Nanobody mutations against a VapC family toxin

The target is a type II toxin-antitoxin system VapC family toxin from Actinomycetes: MSSVLLDTHVVLWLATSPERVPPNLTASLTKAEHLFVSPVSAFELAQKARFGRLPQAEAVLARWGELLERMIATELPLTGSEMLHAGSLRWEHRDPFDRLIVAQAQLFGLTVATKDEAIRGFGAVSCEAWE

The starting nanobody binder, numbered sequentially along its chain, is: QVQLVESGGGLVQAGGSLRLSCAASGSIANVKSLGWYRQAPGKQRELVAAILNLVFQRYADSVKGRFTLSRDNAKNTVYLQMNSLKPEDTAVYYCNVYREEDYWGQGTQVTVSS

Predicted structure:
Amino acid sequence: MSSVLLDTHVVLWLATSPERVPPNLTASLTKAEHLFVSPVSAFELAQKARFGRLPQAEAVLARWGELLERMIATELPLTGSEMLHAGSLRWEHRDPFDRLIVAQAQLFGLTVATKDEAIRGFGAVSCEAWE
Amino acid sequence: QVQLVESGGGLVQAGGSLRLSCAASGSIANVKSLGWYRQAPGKQRELVAAILNLVFQRYADSVKGRFTLSRDNAKNTVYLQMNSLKPEDTAVYYCNVYREEDYWGQGTQVTVSS
């Protein structure tokens, strides 16, 4: 029984382009006991949509709460403790969104669903198989 | 404009089964979401089961393993198979489809007696 934190692109792709999520991963996420989403993902999507990099994200953000409800996904709190942990990770990767995802996964004991090779390669959190 | 009509509700003893149907007036092959909600007296409406983009489906913890959401695209019909029913499943069940906006049925009453 797994508790899984969805990285930003996984949330987006399940909502807009499900073929970009591998079928075995989709099956695992369907069966996961608990799914979690970080508020960091809402910020990242909003930022990328504003810069014109993810036009499909605007519709997802307009109905963010309804999306999470239909996924039966819990939105994690984002506290100063989590921000301090993210900033303190002994990791050369500078992307603050990735650092926050990893920090929250560690603090809540979650496996991460992500395609991001920096997160997968860090070894500080377990990742779902990307298959 | 999509119209949804639920059917299949009724009175059943605990441990029994019911199959709810939701007939849609238009195609459900390309909807963003479809599913079932329920509302018990004095409580807020809650999600029972949903499927995103026809491939990613989730069930509320209270119904996992007992309820199965399915669909027949050729008949534009959504189903909810409800097994091992409990008195706490008593509610009005609503079909929901999200396309350009949310569409809701009128609801069908399910009553589970102990």

All structures and binding effects here are computed predictions, not experimental measurements.

Candidate 1 changes the binder's leucine 52 to methionine, tyrosine 98 to glutamate and aspartate 102 to glutamine. Leu52 rests against target Leu67, Arg70 and Met71, while Tyr98 and Asp102 engage target Arg63 and Arg70. Predicted binding is weaker than in the starting design, which remains the running best. Glu98 takes over Asp102's salt bridges, but perhaps cannot replace the aromatic ring's packing.

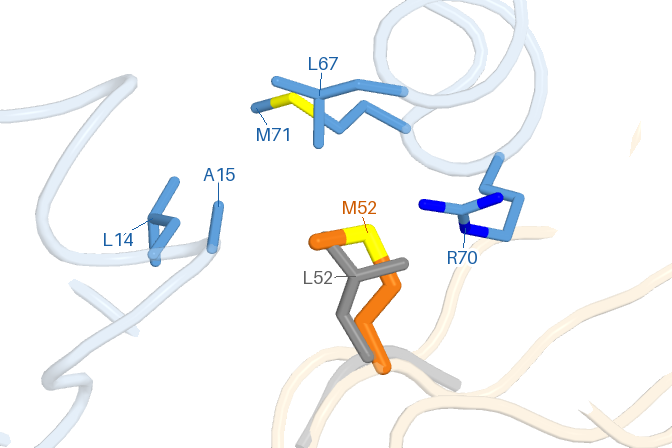
Leucine 52 to methionine near target Leu67, Arg70 and Met71, with the old side chain gray, the new one orange and target residues blue. The close-ups each come from a single predicted structure, whose polar contacts are dashed; the text goes by what most predictions agree on, which may be fewer bonds.

Candidate 2 changes arginine 58 to leucine, tyrosine 98 to proline and glutamate 101 to arginine. The binder's Arg58 hydrogen-bonds to the target backbone at Leu29, Thr30, Ala32 and Met71; its Glu101 has no lasting contact. Together, the mutations sharply decrease predicted affinity. No reliable binding geometry emerges, possibly because leucine's side chain cannot donate those hydrogen bonds.

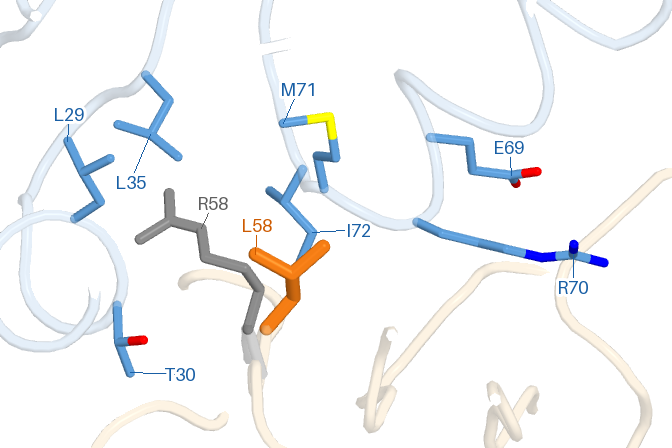
Arginine 58 to leucine, overlaid on the earlier pose, near target Leu29, Thr30 and Met71.

Candidate 3 changes leucine 52 to proline and phenylalanine 56 to proline, both in the binder's CDR2 loop. Phe56 lies against target Leu14, Leu29, Thr30, Leu35 and Met71. Next to the running best, the variant is predicted to bind worse. It docks differently, with Pro52 grazing target Arg70 and Pro56 meeting target Ala15 and Pro18. The prolines probably distort the loop and cover less hydrophobic surface.

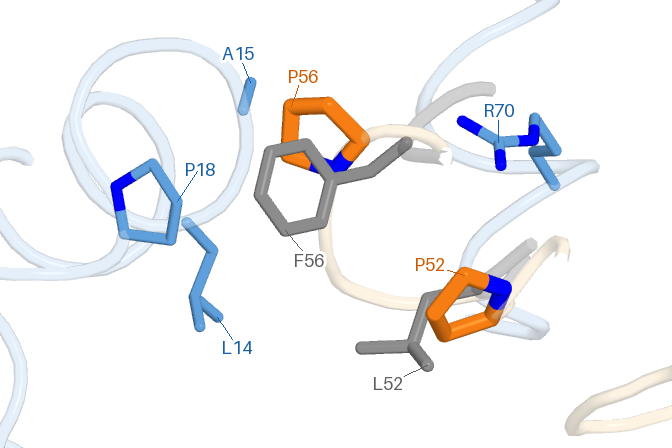
Both proline mutations, with the old binder overlaid on the new pose, near target Ala15, Pro18 and Arg70.

Candidate 4 changes phenylalanine 56 to glutamine, tyrosine 98 to arginine and glutamate 101 to leucine, replacing both rings that pack against the target. Its modelled affinity comes out far behind the running best, with no dependable pose. Glutamine likely suits the hydrophobic patch poorly, and target Arg63 and Arg70 may repel the new arginine.

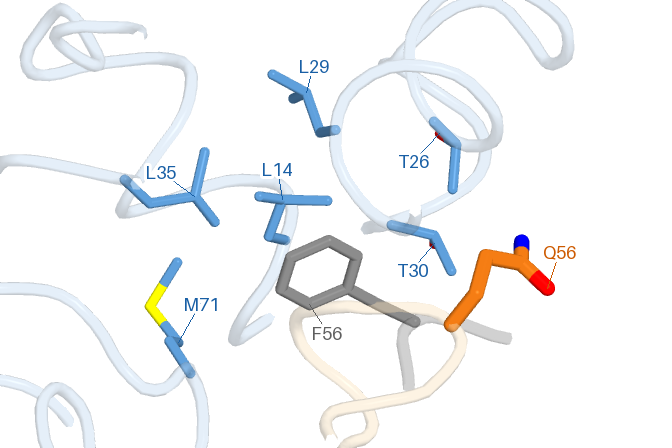
Phenylalanine 56 to glutamine, overlaid on the earlier pose, near target Leu29, Leu35 and Met71.

Candidate 5 changes leucine 52 to glycine and aspartate 102 to arginine, at positions that both contact target Arg70. Predicted binding is weaker than in the running best. The binder shifts, and its Arg102 pairs with target Glu69. That salt bridge apparently cannot offset losing the original ones and the leucine's packing.

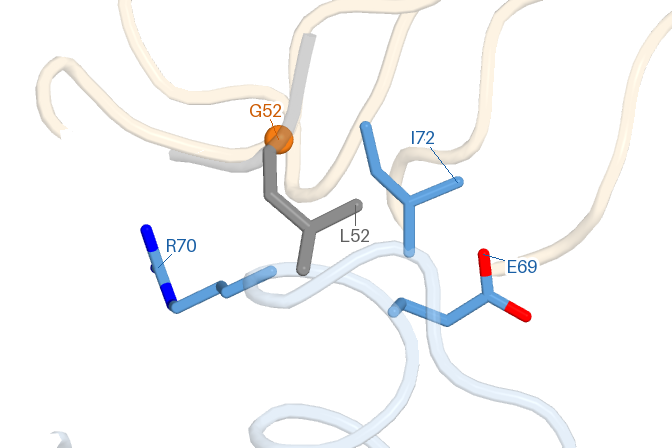
Leucine 52 to glycine, with the old binder overlaid on the new pose, near target Glu69, Arg70 and Ile72.

Candidate 6 changes phenylalanine 56 to leucine, at the hydrophobic patch, and tyrosine 98 to tryptophan, in CDR3 beside target Arg63 and Arg70. The pair increases predicted affinity, making this the running best. Leu56 still meets target Leu29, Leu35 and Met71. Trp98 loses a hydrogen bond to target Arg63 but reaches target Leu67, and binder Val55 now touches target Thr26. Broader packing may explain the gain, though neither mutation is tested alone.

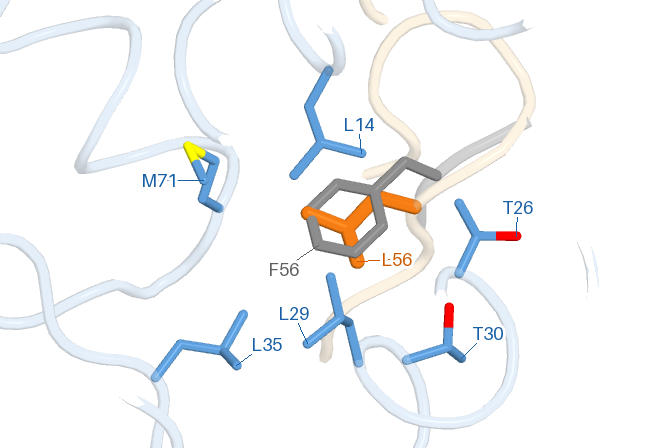
Phenylalanine 56 to leucine near target Leu29, Leu35 and Met71.

Candidate 7 changes serine 33 to aspartate and leucine 52 to tyrosine. The binder's Ser33 brushes target Arg70, and Leu52 now contacts target Leu14, Leu67 and Met71. Next to the running best, the variant is expected to bind worse. Asp33 forms no salt bridge, and both Tyr52 and binder Trp98 lack contact with target Leu67. The added polar groups may be costly to bury.

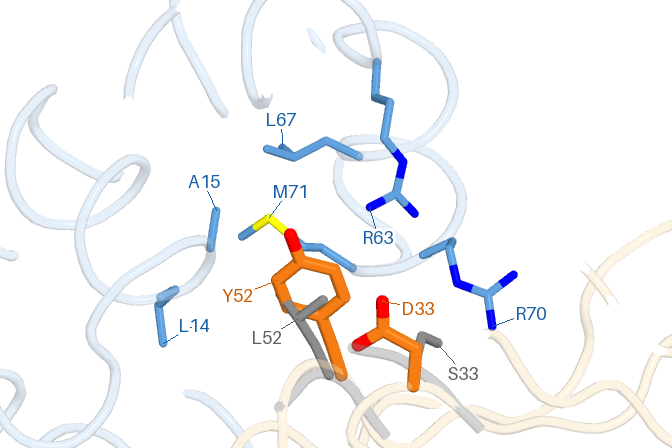
Leucine 52 to tyrosine and serine 33 to aspartate near target Leu14, Leu67 and Arg70.

Candidate 8 changes asparagine 53 to isoleucine and leucine 56 to threonine. The binder's Asn53 hydrogen-bonds to the target backbone at Leu14 and Ala15, while Leu56 covers the hydrophobic patch. Predicted affinity comes out far behind the running best, and the docking is uncertain. Isoleucine cannot make those bonds, and threonine is probably too small and polar for the patch.

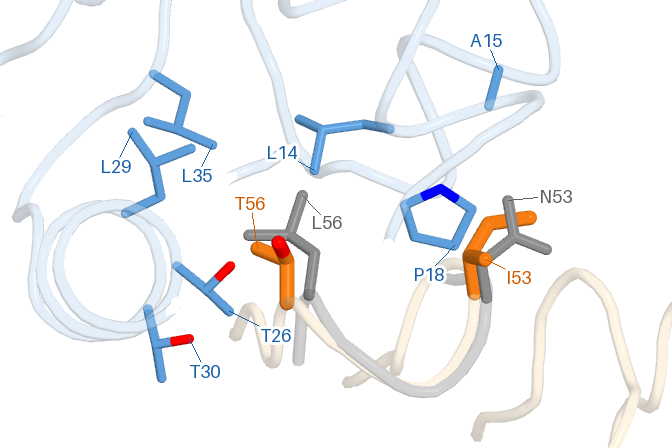
Asparagine 53 to isoleucine and leucine 56 to threonine near target Leu14, Ala15 and Leu35.

Candidate 9 changes glutamine 57 to threonine and arginine 58 to asparagine. The binder's Gln57 bonds through its backbone to target Thr30, beside Arg58's hydrogen-bond network. Modelled binding is much weaker than in the running best, without a trustworthy pose. Asparagine, though polar, is likely too short to span that network.

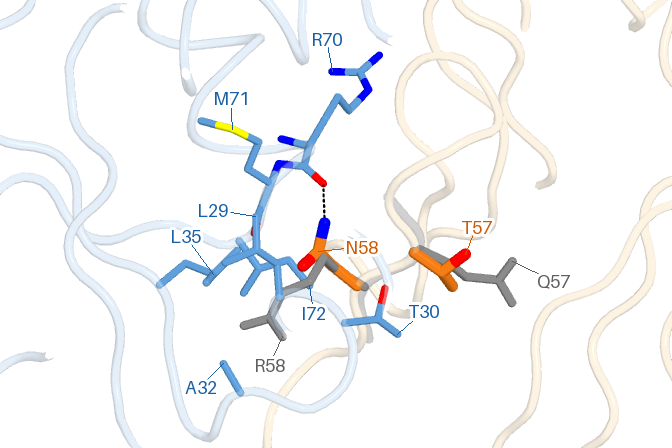
Arginine 58 to asparagine and glutamine 57 to threonine near target Leu29, Thr30 and Ala32.

Candidate 10 changes valine 55 to leucine, leucine 56 to aspartate and aspartate 102 to methionine. The old residues touch target Pro18 and Thr26, the hydrophobic patch, and target Arg63 and Arg70, respectively. The mutations greatly decrease predicted affinity, and no clear pose results. Placing a charge on the patch while removing salt bridges is a plausible cause.

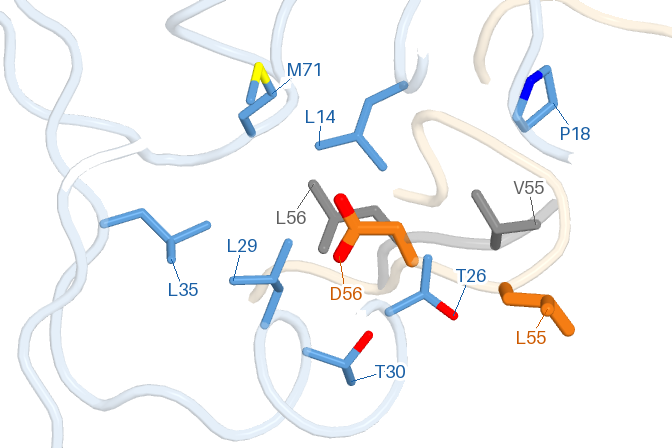
Leucine 56 to aspartate and valine 55 to leucine, overlaid on the earlier pose, near target Pro18, Leu29 and Leu35.

Candidate 11 changes lysine 32 to leucine, leucine 52 to phenylalanine and arginine 99 to methionine. The binder's Lys32 skims target Ala15, Leu52 meets target Leu14, Leu67 and Met71, and Arg99 has no stable contact. The variant is predicted to bind better and becomes the running best. Phe52 keeps leucine's partners and adds target Ala15 and Arg70, while Met99's backbone bonds to target Arg63. Fuller packing may help, as may shedding two positive charges near that arginine.

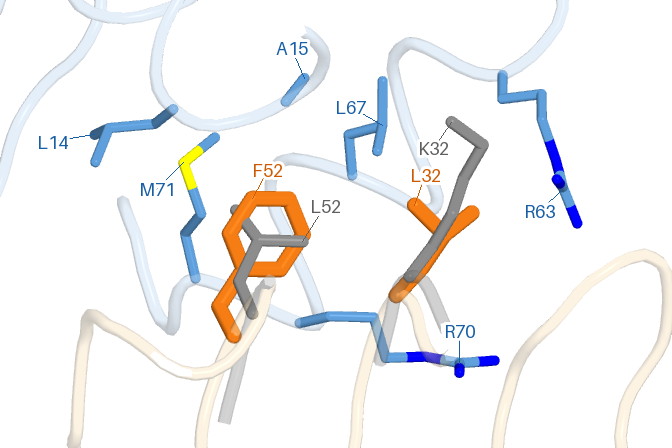
Leucine 52 to phenylalanine and lysine 32 to leucine near target Ala15, Arg63 and Leu67.

Candidate 12 changes serine 33 to alanine, glutamine 57 to threonine and tryptophan 98 to leucine. The old residues contact target Arg70, Thr30 and the Arg63–Arg70 stretch of helix, respectively. Predicted affinity comes out about even, so the running best stays. Most contacts persist, and binder Leu32 picks up target Leu67 as Leu98 loses it. Thr57 keeps the backbone bond, pointing to position 58 as candidate 9's problem.

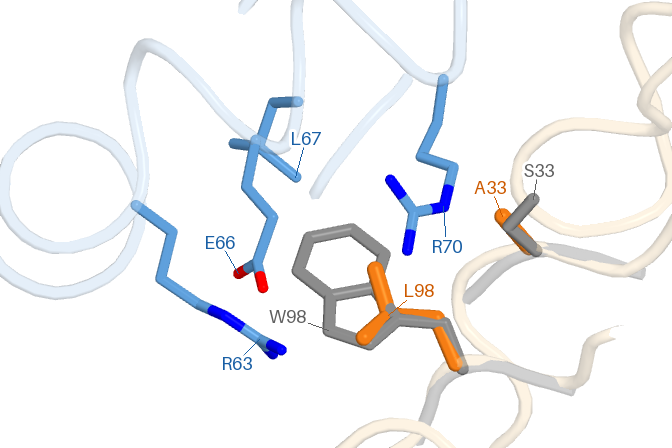
Tryptophan 98 to leucine and serine 33 to alanine near target Arg63, Leu67 and Arg70.

Candidate 13 changes serine 33 to glycine, arginine 58 to lysine and glutamate 100 to isoleucine. The binder's Ser33 leans on target Arg70, Arg58 now bonds to the target backbone at Leu29, Thr30, Ala32 and Glu33, and Glu100 grazes target Arg63. Predicted binding is far weaker than in the running best. Lys58 retains most of those bonds but loses target Glu33 and Met71, and Gly33 loses its contact. Positive charge alone may not replace arginine's broad, flat tip.

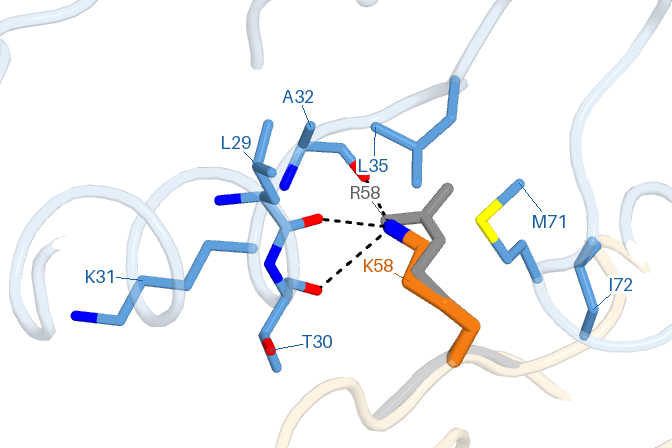
Arginine 58 to lysine near target Leu29, Thr30, Ala32 and Met71.

Candidate 14 changes phenylalanine 52 to valine, valine 55 to isoleucine and aspartate 102 to isoleucine. The binder's Phe52 spans target residues from Leu14 to Met71, Val55 touches target Pro18 and Thr26, and Asp102 pairs with target Arg70. The mutations decrease modelled affinity. Val52 reaches only Arg70 and the salt bridge disappears, which probably outweighs Ile55's new contact with target Leu14.

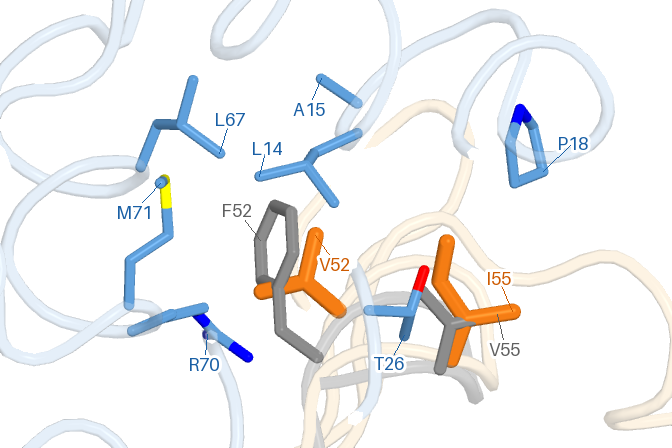
Phenylalanine 52 to valine and valine 55 to isoleucine near target Leu14, Pro18 and Arg70.

Candidate 15 changes leucine 56 to serine, asparagine 96 to tyrosine and tryptophan 98 to tyrosine. The binder's Leu56 sits on the hydrophobic patch, Asn96 brushes target Arg70, and Trp98 lies along the same helix. Next to the running best, the variant is predicted to bind far worse, with no reliable pose. Since the starting design accommodates Tyr98, the small, polar Ser56 or bulky Tyr96 is the likelier cause.

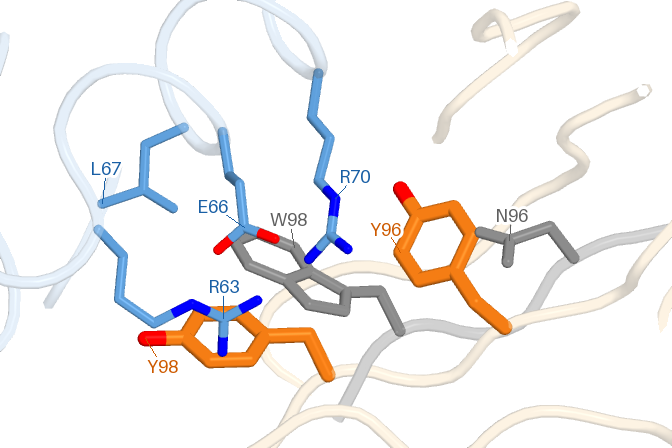
Tryptophan 98 to tyrosine and asparagine 96 to tyrosine near target Arg63, Glu66 and Arg70.

The overall best is candidate 11, which carries Leu32, Phe52, Leu56, Trp98 and Met99 and is predicted to bind far better than the start: QVQLVESGGGLVQAGGSLRLSCAASGSIANVLSLGWYRQAPGKQRELVAAIFNLVLQRYADSVKGRFTLSRDNAKNTVYLQMNSLKPEDTAVYYCNVWMEEDYWGQGTQVTVSS

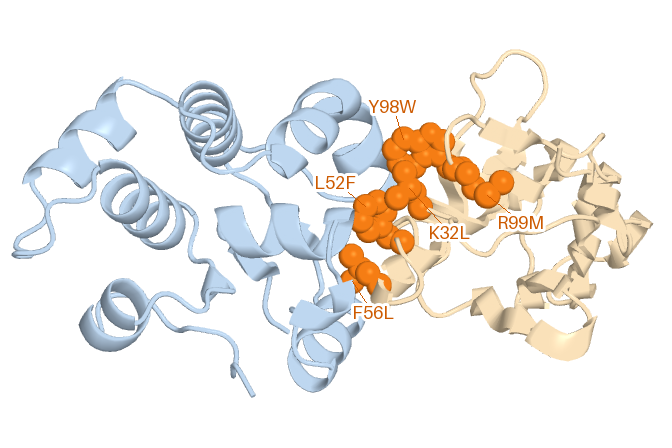
The final complex, with the target pale blue, the binder pale orange and mutated side chains as orange spheres.

The predictions favor a binder that combines hydrophobic packing with hydrogen bonds to the target's backbone. In CDR2, they favor phenylalanine at 52 against target Leu14, Leu67 and Met71, and leucine at 56 against target Leu29, Leu35 and Met71, with Asn53 and Arg58 supplying the bonds. In CDR3, they favor tryptophan or leucine at 98 along the target's Arg63–Arg70 stretch, and aspartate at 102 opposite target Arg70. Variants with small residues at 52, polar residues or proline at 56, charge at 98, or any tested replacement of Arg58 fare worse, although these mutations always come with others.